Substitutions in a minibinder against an SCP2 domain-containing protein

The target is an SCP2 domain-containing protein from Eubacteriales, possibly a single domain of it, with the sequence: MTYQEIFEKAKNIFMKSDVSGIQEKLAFQFDIVGEGEGIFYAEVKDGVLSVEPYEYYDRDAVFTCTAEVLFKIAEGKLDPVMAFTLGKLKVDGSIEKALKIKDMIRNAEE

The starting design is a helical minibinder of 78 residues: SNWAGKSGRERAEVKHMMQLLTLLTLLIRDGDAESASRVFDYLERVFPEHPEFLRNPDFRAAKREVKALKAIHDAENN

Backbone model:
């Protein structure tokens, strides 16, 4: 997959999430490595989720993984805690804030 | 063992292990017995042989707390 295909798929999955219950600002950068490498950010601000193909300098955490790992996490097929534990997902920044990724992707498709 | 002179791979492994201790503490605080147990088992089993980390006070506290959380979880499910 190209970066643009990866970004569009990730955005489509994330935008299905109901984040209205998240009362704080959260900002995560995603650094995709390997095939289709590139970066994008996801932000929840005032209960609104935004996903854009840009850097986010004032982020709470940076997640680094392959596109495959990202999609498995976003689709609920891989627990992000275990992905991080096994080294498939790297985290730089606030571990406490990063753990809230579960709330950003906990969704709807079940 | 002193951190000076350790390889870049060994330093990265130690960093990851310390992040997992932080994560484990948060999972225990949140009462997630299953996730806390899985993270603890991983730390105990697959990290490099660094005996100084097995004697780490935070790791030893987490071991006791995971055991207590498992006991509460098991009692609630019986």
């Amino acid at each position: 997959m190209t970066y643009q295909e990866i970004f569009e798929k990730a955005k489509n999955i994330f935008m299905k999430s109901d984040v209205s219950g998240i009362q704080e600002k959260l900002a995560f950068q995603f650094d995709i490595v390997g095939e289709g490498e590139g970066i994008f950010y996801a932000e929840v601000k005032d209960g609104v989720l935004s996903v854009e193909p840009y850097e986010y300098y004032d982020r709470d955490a940076v997640f680094t993984c392959t596109a495959e790992v990202l999609f498995k996490i976003a689709e609920g097929k891989l627990d992000p805690v275990m992905a991080f534990t096994l080294g498939k997902l790297k985290v730089d920044g606030s571990i406490e804030k990063a753990l809230k990724i579960k709330d950003m992707i906990r969704n709807a498709e079940e | 063992s002193n951190w000076a002179g350790k390889s870049g791979r060994e330093r990265a492994e130690v960093k990851h292990m310390m992040q997992l201790l932080t994560l484990l503490t948060l999972l225990i605080r949140d009462g997630d017995a299953e996730s806390a147990s899985r993270v603890f088992d991983y730390l105990e089993r697959v990290f490099p042989e660094h005996p100084e980390f097995l004697r780490n006070p935070d790791f030893r506290a987490a071991k006791r707390e995971v055991k207590a959380l498992k006991a509460i979880h098991d009692a609630e499910n019986n």

The site is mostly helical. Target residues Val81, Met82, Phe84, Thr85, Leu86, Ile95 and Leu99 form a largely nonpolar surface, with charged Asp79, Asp92, Glu96 and Lys102 around it. The starting binder lays its first helix across this surface, while its second helix reaches Met82, Thr85 and Leu86. Every structure and outcome described here is computed, and none is measured. Each variant is compared with its parent, the best design up to that point.

The first variant combines Q19E and L23R in the binder's first helix. Gln19 rests against target Phe84 and Ile95 and hydrogen bonds to the backbone of Val91, while Leu23 touches Phe84 and Leu99. The swaps probably leave the binder holding the target far less tightly, and the parent stays. No reliable bound arrangement emerges. Burying charges against nonpolar side chains is costly, and glutamate cannot donate a hydrogen bond as glutamine can, so either swap could be responsible.

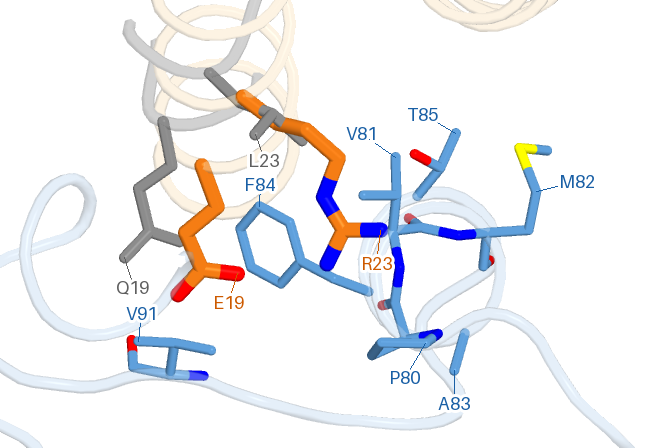
Q19E and L23R, laid onto the parent's pose near target Val81, Phe84, Thr85 and Val91, with old side chains in gray, new ones in orange and target residues in blue. These views use one predicted model apiece and draw its polar contacts as dashes; the text goes by what most predictions agree on, which may be fewer bonds.

The next variant carries R29K and R38G. Binder Arg29, in the first helix, forms a salt bridge with target Glu96, and Arg38, in the second, lies against Met82. Predicted affinity holds at about the same level, and the parent is kept. Lys29 finds no lasting partner and Gly38 only grazes Met82. Both original contacts seem dispensable here, perhaps because water competes well for exposed, charged side chains.

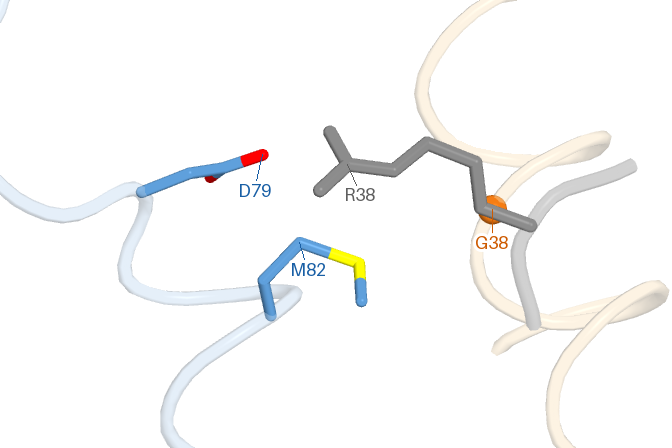
R38G beside target Asp79 and Met82.

L26R and D30E alter successive turns of the first helix, where Leu26 contacts target Ile95 and Glu96 and Asp30 just brushes Leu99. In predicted binding, the advantage goes to the parent. Arg26 gains a salt bridge with Glu96 but leaves Ile95, which binder Leu23 now touches. Glu30 remains marginal, and binder Leu27 loses target Val81. A new ion pair may be poor compensation for placing a charge beside the nonpolar patch, although the two swaps are not separated.

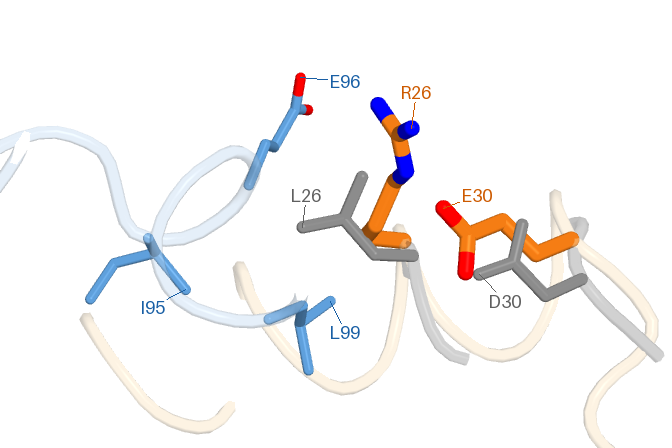
L26R and D30E with target Ile95, Glu96 and Leu99.

F53R replaces a phenylalanine in the binder's third helix that has no sustained contact with the target. The variant is predicted to be a stronger binder and becomes the parent. Arg53 does not engage the target either, and binder Leu27 slips off Val81, so the contacts do not explain the gain. An effect on the binder's own fold or surface is possible.

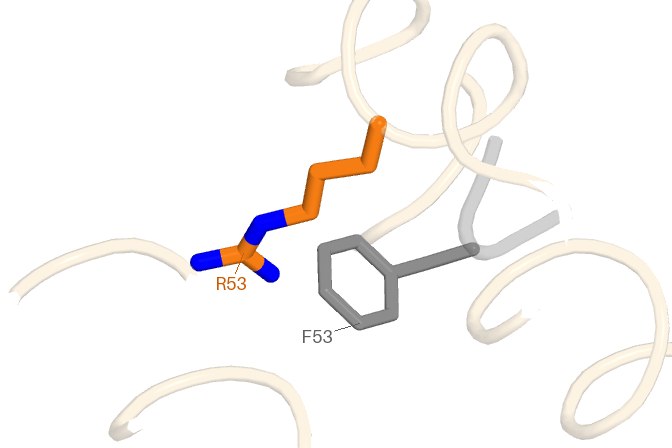
F53R, with the earlier binder laid onto the variant's pose and no target residue near enough to draw.

A62F and E76L both fall in the fourth helix, at positions that do not touch the target. Together they probably make the binder grip more tightly, and both are carried forward. The new side chains also stay clear of the target, but the interface shifts: binder Ser35 gains a hydrogen bond to target Lys102, Tyr42 reaches Met82, and Leu27 loosens from Leu99. The more hydrophobic residues may adjust how the binder's helices settle together, though neither can be credited alone.

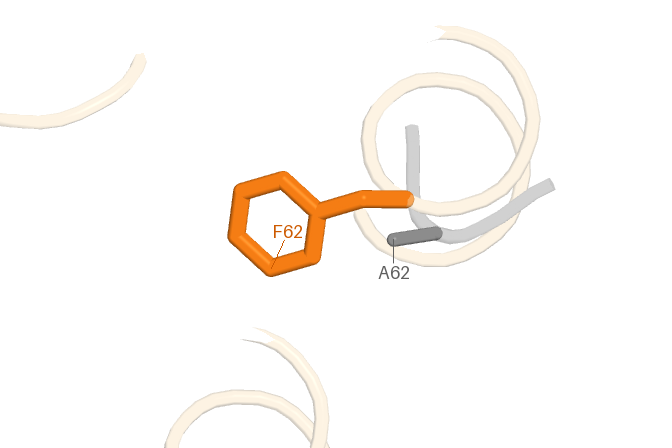
A62F, with no target residue close enough to show.

L27E and R29S return to the first helix. Leu27 now only skims target Val81 and Leu99, and Arg29 still pairs with Glu96. Computed affinity falls sharply, and the swaps are dropped. The variant has no dependable docked position. Since the Glu96 salt bridge was lost earlier without evident cost, Glu27 is the likelier cause. Even a lightly touching position may be unable to accept a carboxylate when it faces nonpolar residues.

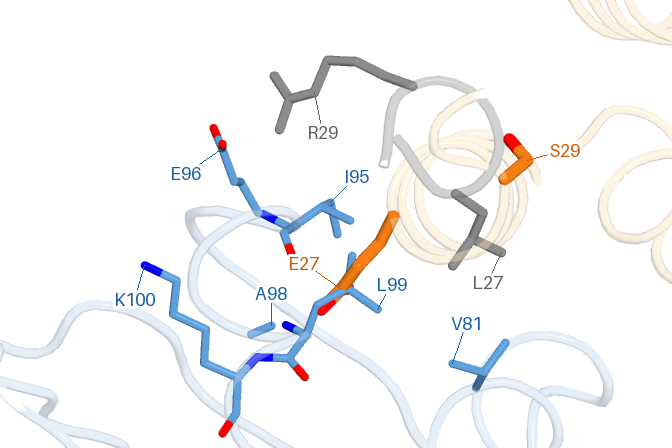
L27E and R29S, laid onto the parent's pose near target Val81, Glu96, Leu99 and Lys100.

L26Y is next paired with R38V. In this parent, Leu26 touches target Ile95, Glu96 and Leu99, while Arg38 lies on Met82 and forms a salt bridge with Asp79. The binding prediction favors the parent, which stays. Tyr26 contacts only Glu96, and Val38 keeps Met82 without the salt bridge. Elsewhere, binder Leu23, Leu27 and Ser35 settle against Ile95, Leu99 and Val81 respectively, and Tyr42 leaves Met82. A poorly suited tyrosine, the lost charge pair or both could account for the decline.

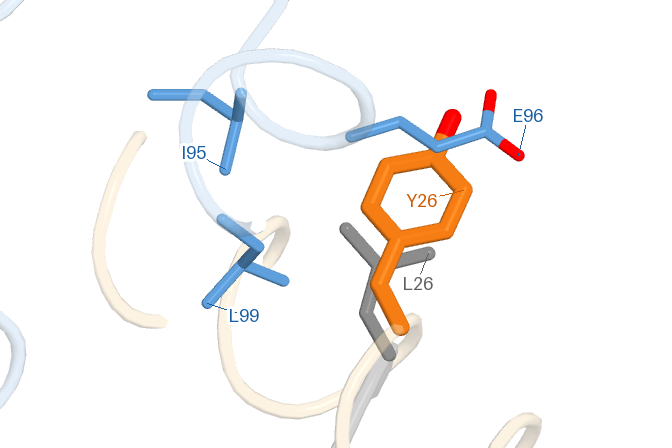
L26Y with target Ile95, Glu96 and Leu99.

S37R changes a second-helix serine that makes no consistent target contact. The variant is expected to bind about as well as the parent and is not adopted. Arg37 finds no partner on the target, which suggests that added length and charge matter little at this position.

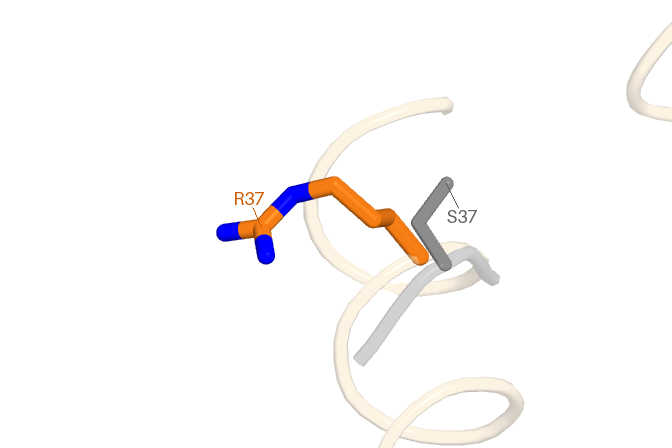
S37R, with no target residue within drawing range.

H16K and L26T lie toward opposite ends of the first helix's binding face. His16 sits against target Phe84 and hydrogen bonds to its backbone, and Leu26 spans Ile95, Glu96 and Leu99. The pair probably loosens binding, so the parent remains. Lys16 reproduces the histidine's contacts. Thr26 keeps Glu96 and Leu99 but loses Ile95, while binder Leu23 picks up Ile95 and Leu27 meets Leu99. Threonine is small, polar and less favorable in a helix, making it a plausible cause, but a cost from Lys16 cannot be excluded.

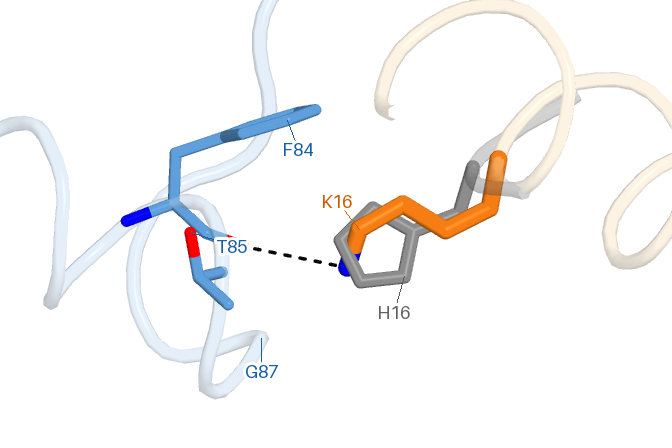
H16K beside target Phe84, Thr85 and Gly87.

E65G removes a fourth-helix side chain that does not engage the target. Modelled affinity is essentially unchanged, and the parent is retained. Gly65 likewise makes no contact. Glycine tends to destabilize helices, but any such effect does not show in this comparison.

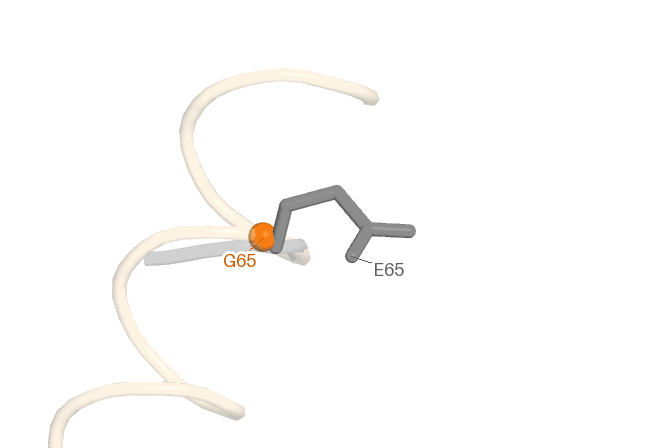
E65G, with no target residue nearby to display.

K15H and T22L both sit in the first helix, where Lys15 forms a salt bridge with target Asp92 and Thr22 touches Ile95. In predicted binding, variant and parent roughly tie, and the parent continues. His15 loses Asp92, Leu22 keeps Ile95, and binder His16 adds a hydrogen bond to the backbone of Thr85. Either both positions are tolerant, or small gains offset the lost salt bridge.

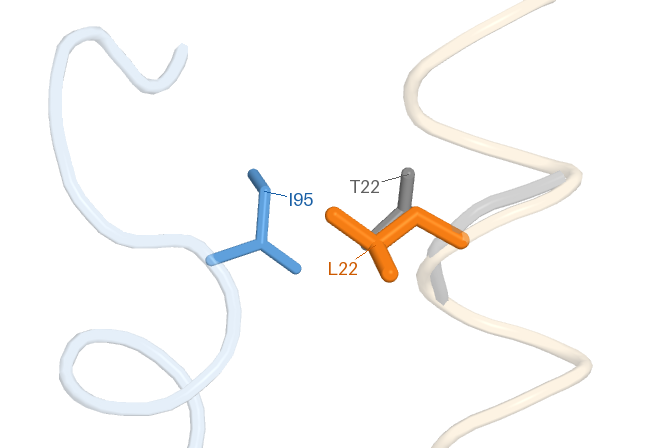
T22L next to target Ile95.

Y42H and P48E alter the second helix. Tyr42 covers target Met82, Thr85 and Leu86, whereas Pro48 has no stable target contact. The variant is computed to be the stronger binder and becomes the new parent. His42 keeps the same partners, Glu48 stays off the target, and binder Arg38 no longer lies against Met82. These contacts offer no clear explanation. The smaller ring may fit more comfortably, or replacing proline may help the helix, and the variant cannot distinguish these possibilities.

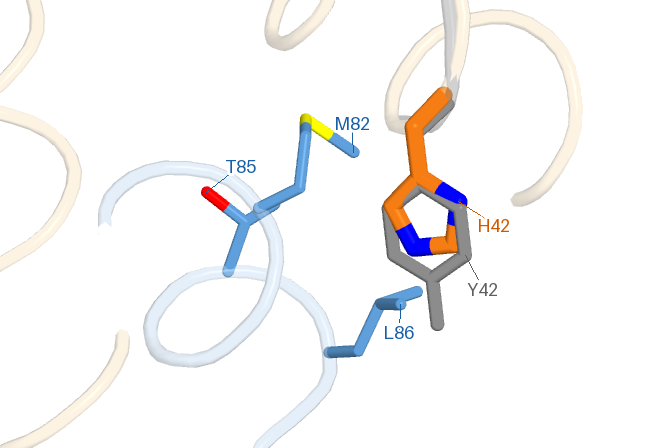
Y42H with target Met82, Thr85 and Leu86.

D32R reverses a charge in the loop between the binder's first two helices, where Asp32 forms a salt bridge with target Lys102. The binder probably holds the target about as tightly as before, and Asp32 is kept. Arg32 rests against Lys102 despite their like charges, and binder Ser35 loses its hydrogen bond to that lysine. These long, flexible side chains may be solvated well enough to soften the repulsion.

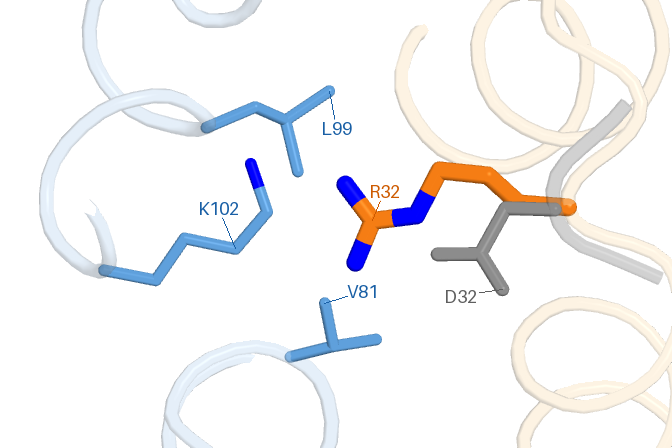
D32R near target Val81, Leu99 and Lys102.

L20W and L26Y put aromatic rings in place of two first-helix leucines. Leu20 contacts target Phe84 and Thr85, and Leu26 contacts Ile95, Glu96 and Leu99. Predicted affinity drops steeply, leaving the parent in place. Trp20 retains the leucine's partners, while Tyr26 again touches only Glu96 and binder Leu23 takes up Ile95. Binder His16 loses its hydrogen bond to the Phe84 backbone, Gln19 leaves Ile95, and His42 leaves Leu86. Those losses surround position 20 and suggest that tryptophan wedges the surfaces apart, probably adding to a cost from Tyr26.

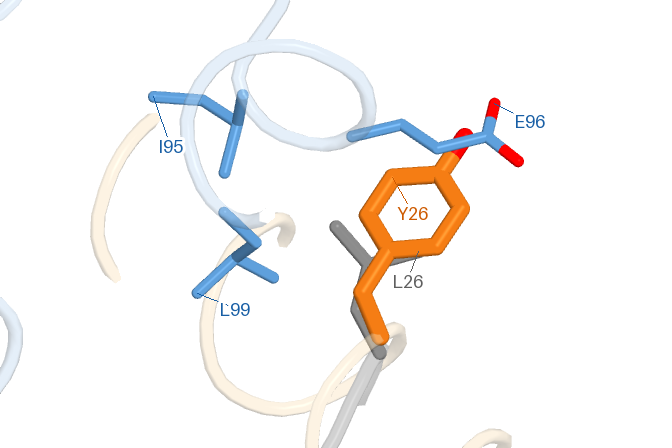
L26Y beside target Ile95, Glu96 and Leu99.

L26F is a single swap of the same leucine, which bridges target Ile95, Glu96 and Leu99. The binding prediction is close to a draw, and the parent stays. Like tyrosine, Phe26 touches only Glu96, with binder Leu23 covering Ile95. Losing the direct contacts to Ile95 and Leu99 is therefore not enough to explain the earlier declines. Polarity may matter more, since arginine, threonine and tyrosine all bring a polar group, although each came with a second swap.

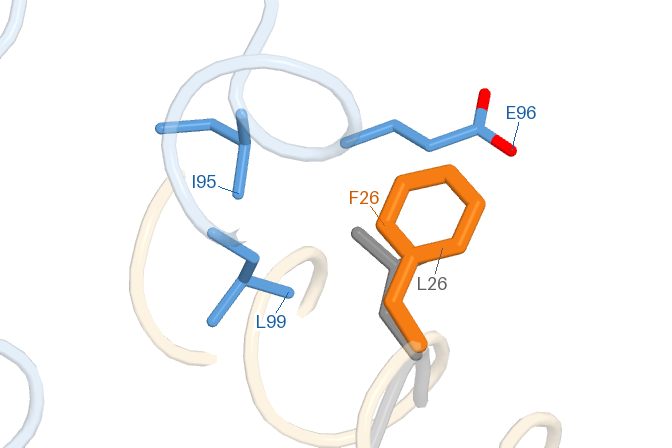
L26F with target Ile95, Glu96 and Leu99.

L20I and L26I exchange two leucines for their isomer, one on target Phe84 and Thr85 and the other on Ile95, Glu96 and Leu99. The variant is predicted to be about as effective a binder as the parent and does not replace it. Ile26 preserves the leucine's contacts, whereas Ile20 only brushes its partners and binder His42 loses Thr85. Slightly looser packing appears acceptable when size and nonpolar character are conserved.

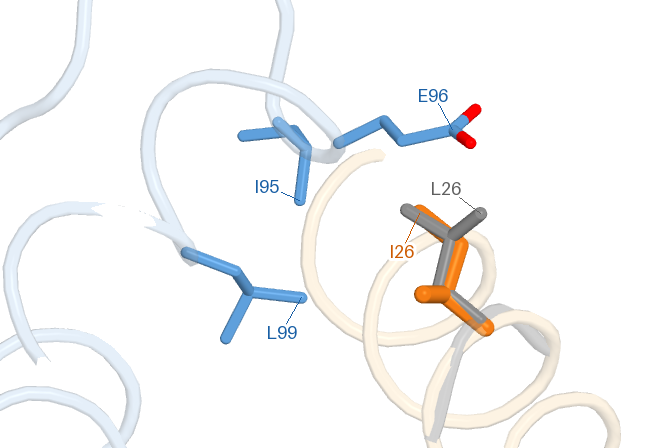
L26I against target Ile95, Glu96 and Leu99.

The best design overall carries Y42H, P48E, F53R, A62F and E76L. It is predicted to bind far better than the starting design, with a confidently modelled interface, although His42 is the only changed residue that touches the target. Its sequence is: SNWAGKSGRERAEVKHMMQLLTLLTLLIRDGDAESASRVFDHLERVFEEHPERLRNPDFRAFKREVKALKAIHDALNN

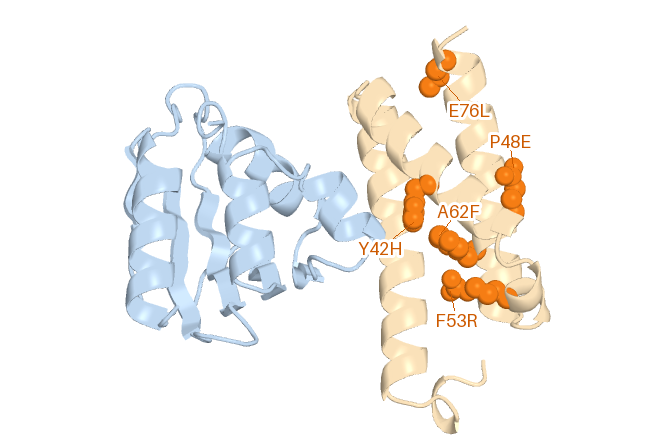
The final complex, with the target in pale blue, the binder in pale orange and the side chains that differ from the start as orange spheres.

For this target, the predictions favor a helix that presents nonpolar side chains to Phe84, Thr85, Ile95 and Leu99. Binder Leu20, Leu23, Leu26 and Leu27 supply that face. Position 20 accepts leucine or isoleucine, position 26 accepts leucine, isoleucine or phenylalanine, and position 22 meets Ile95 with threonine or leucine. Binder His16 and Gln19 add hydrogen bonds to the target backbone at Phe84 and Val91, and a ring at position 42, histidine in the best design, covers Met82, Thr85 and Leu86. The surrounding salt bridges, from binder Lys15, Arg29, Asp32 and Arg38 to target Asp92, Glu96, Lys102 and Asp79, appear secondary, and the first three can each be lost with little predicted change. The predictions argue against charges at positions 19, 23 and 27, polar groups at 26 and tryptophan at 20, though all of these come from paired swaps. With the nonpolar face intact, they favor exploring the binder's supporting helices, where swaps can improve computed binding without touching the target.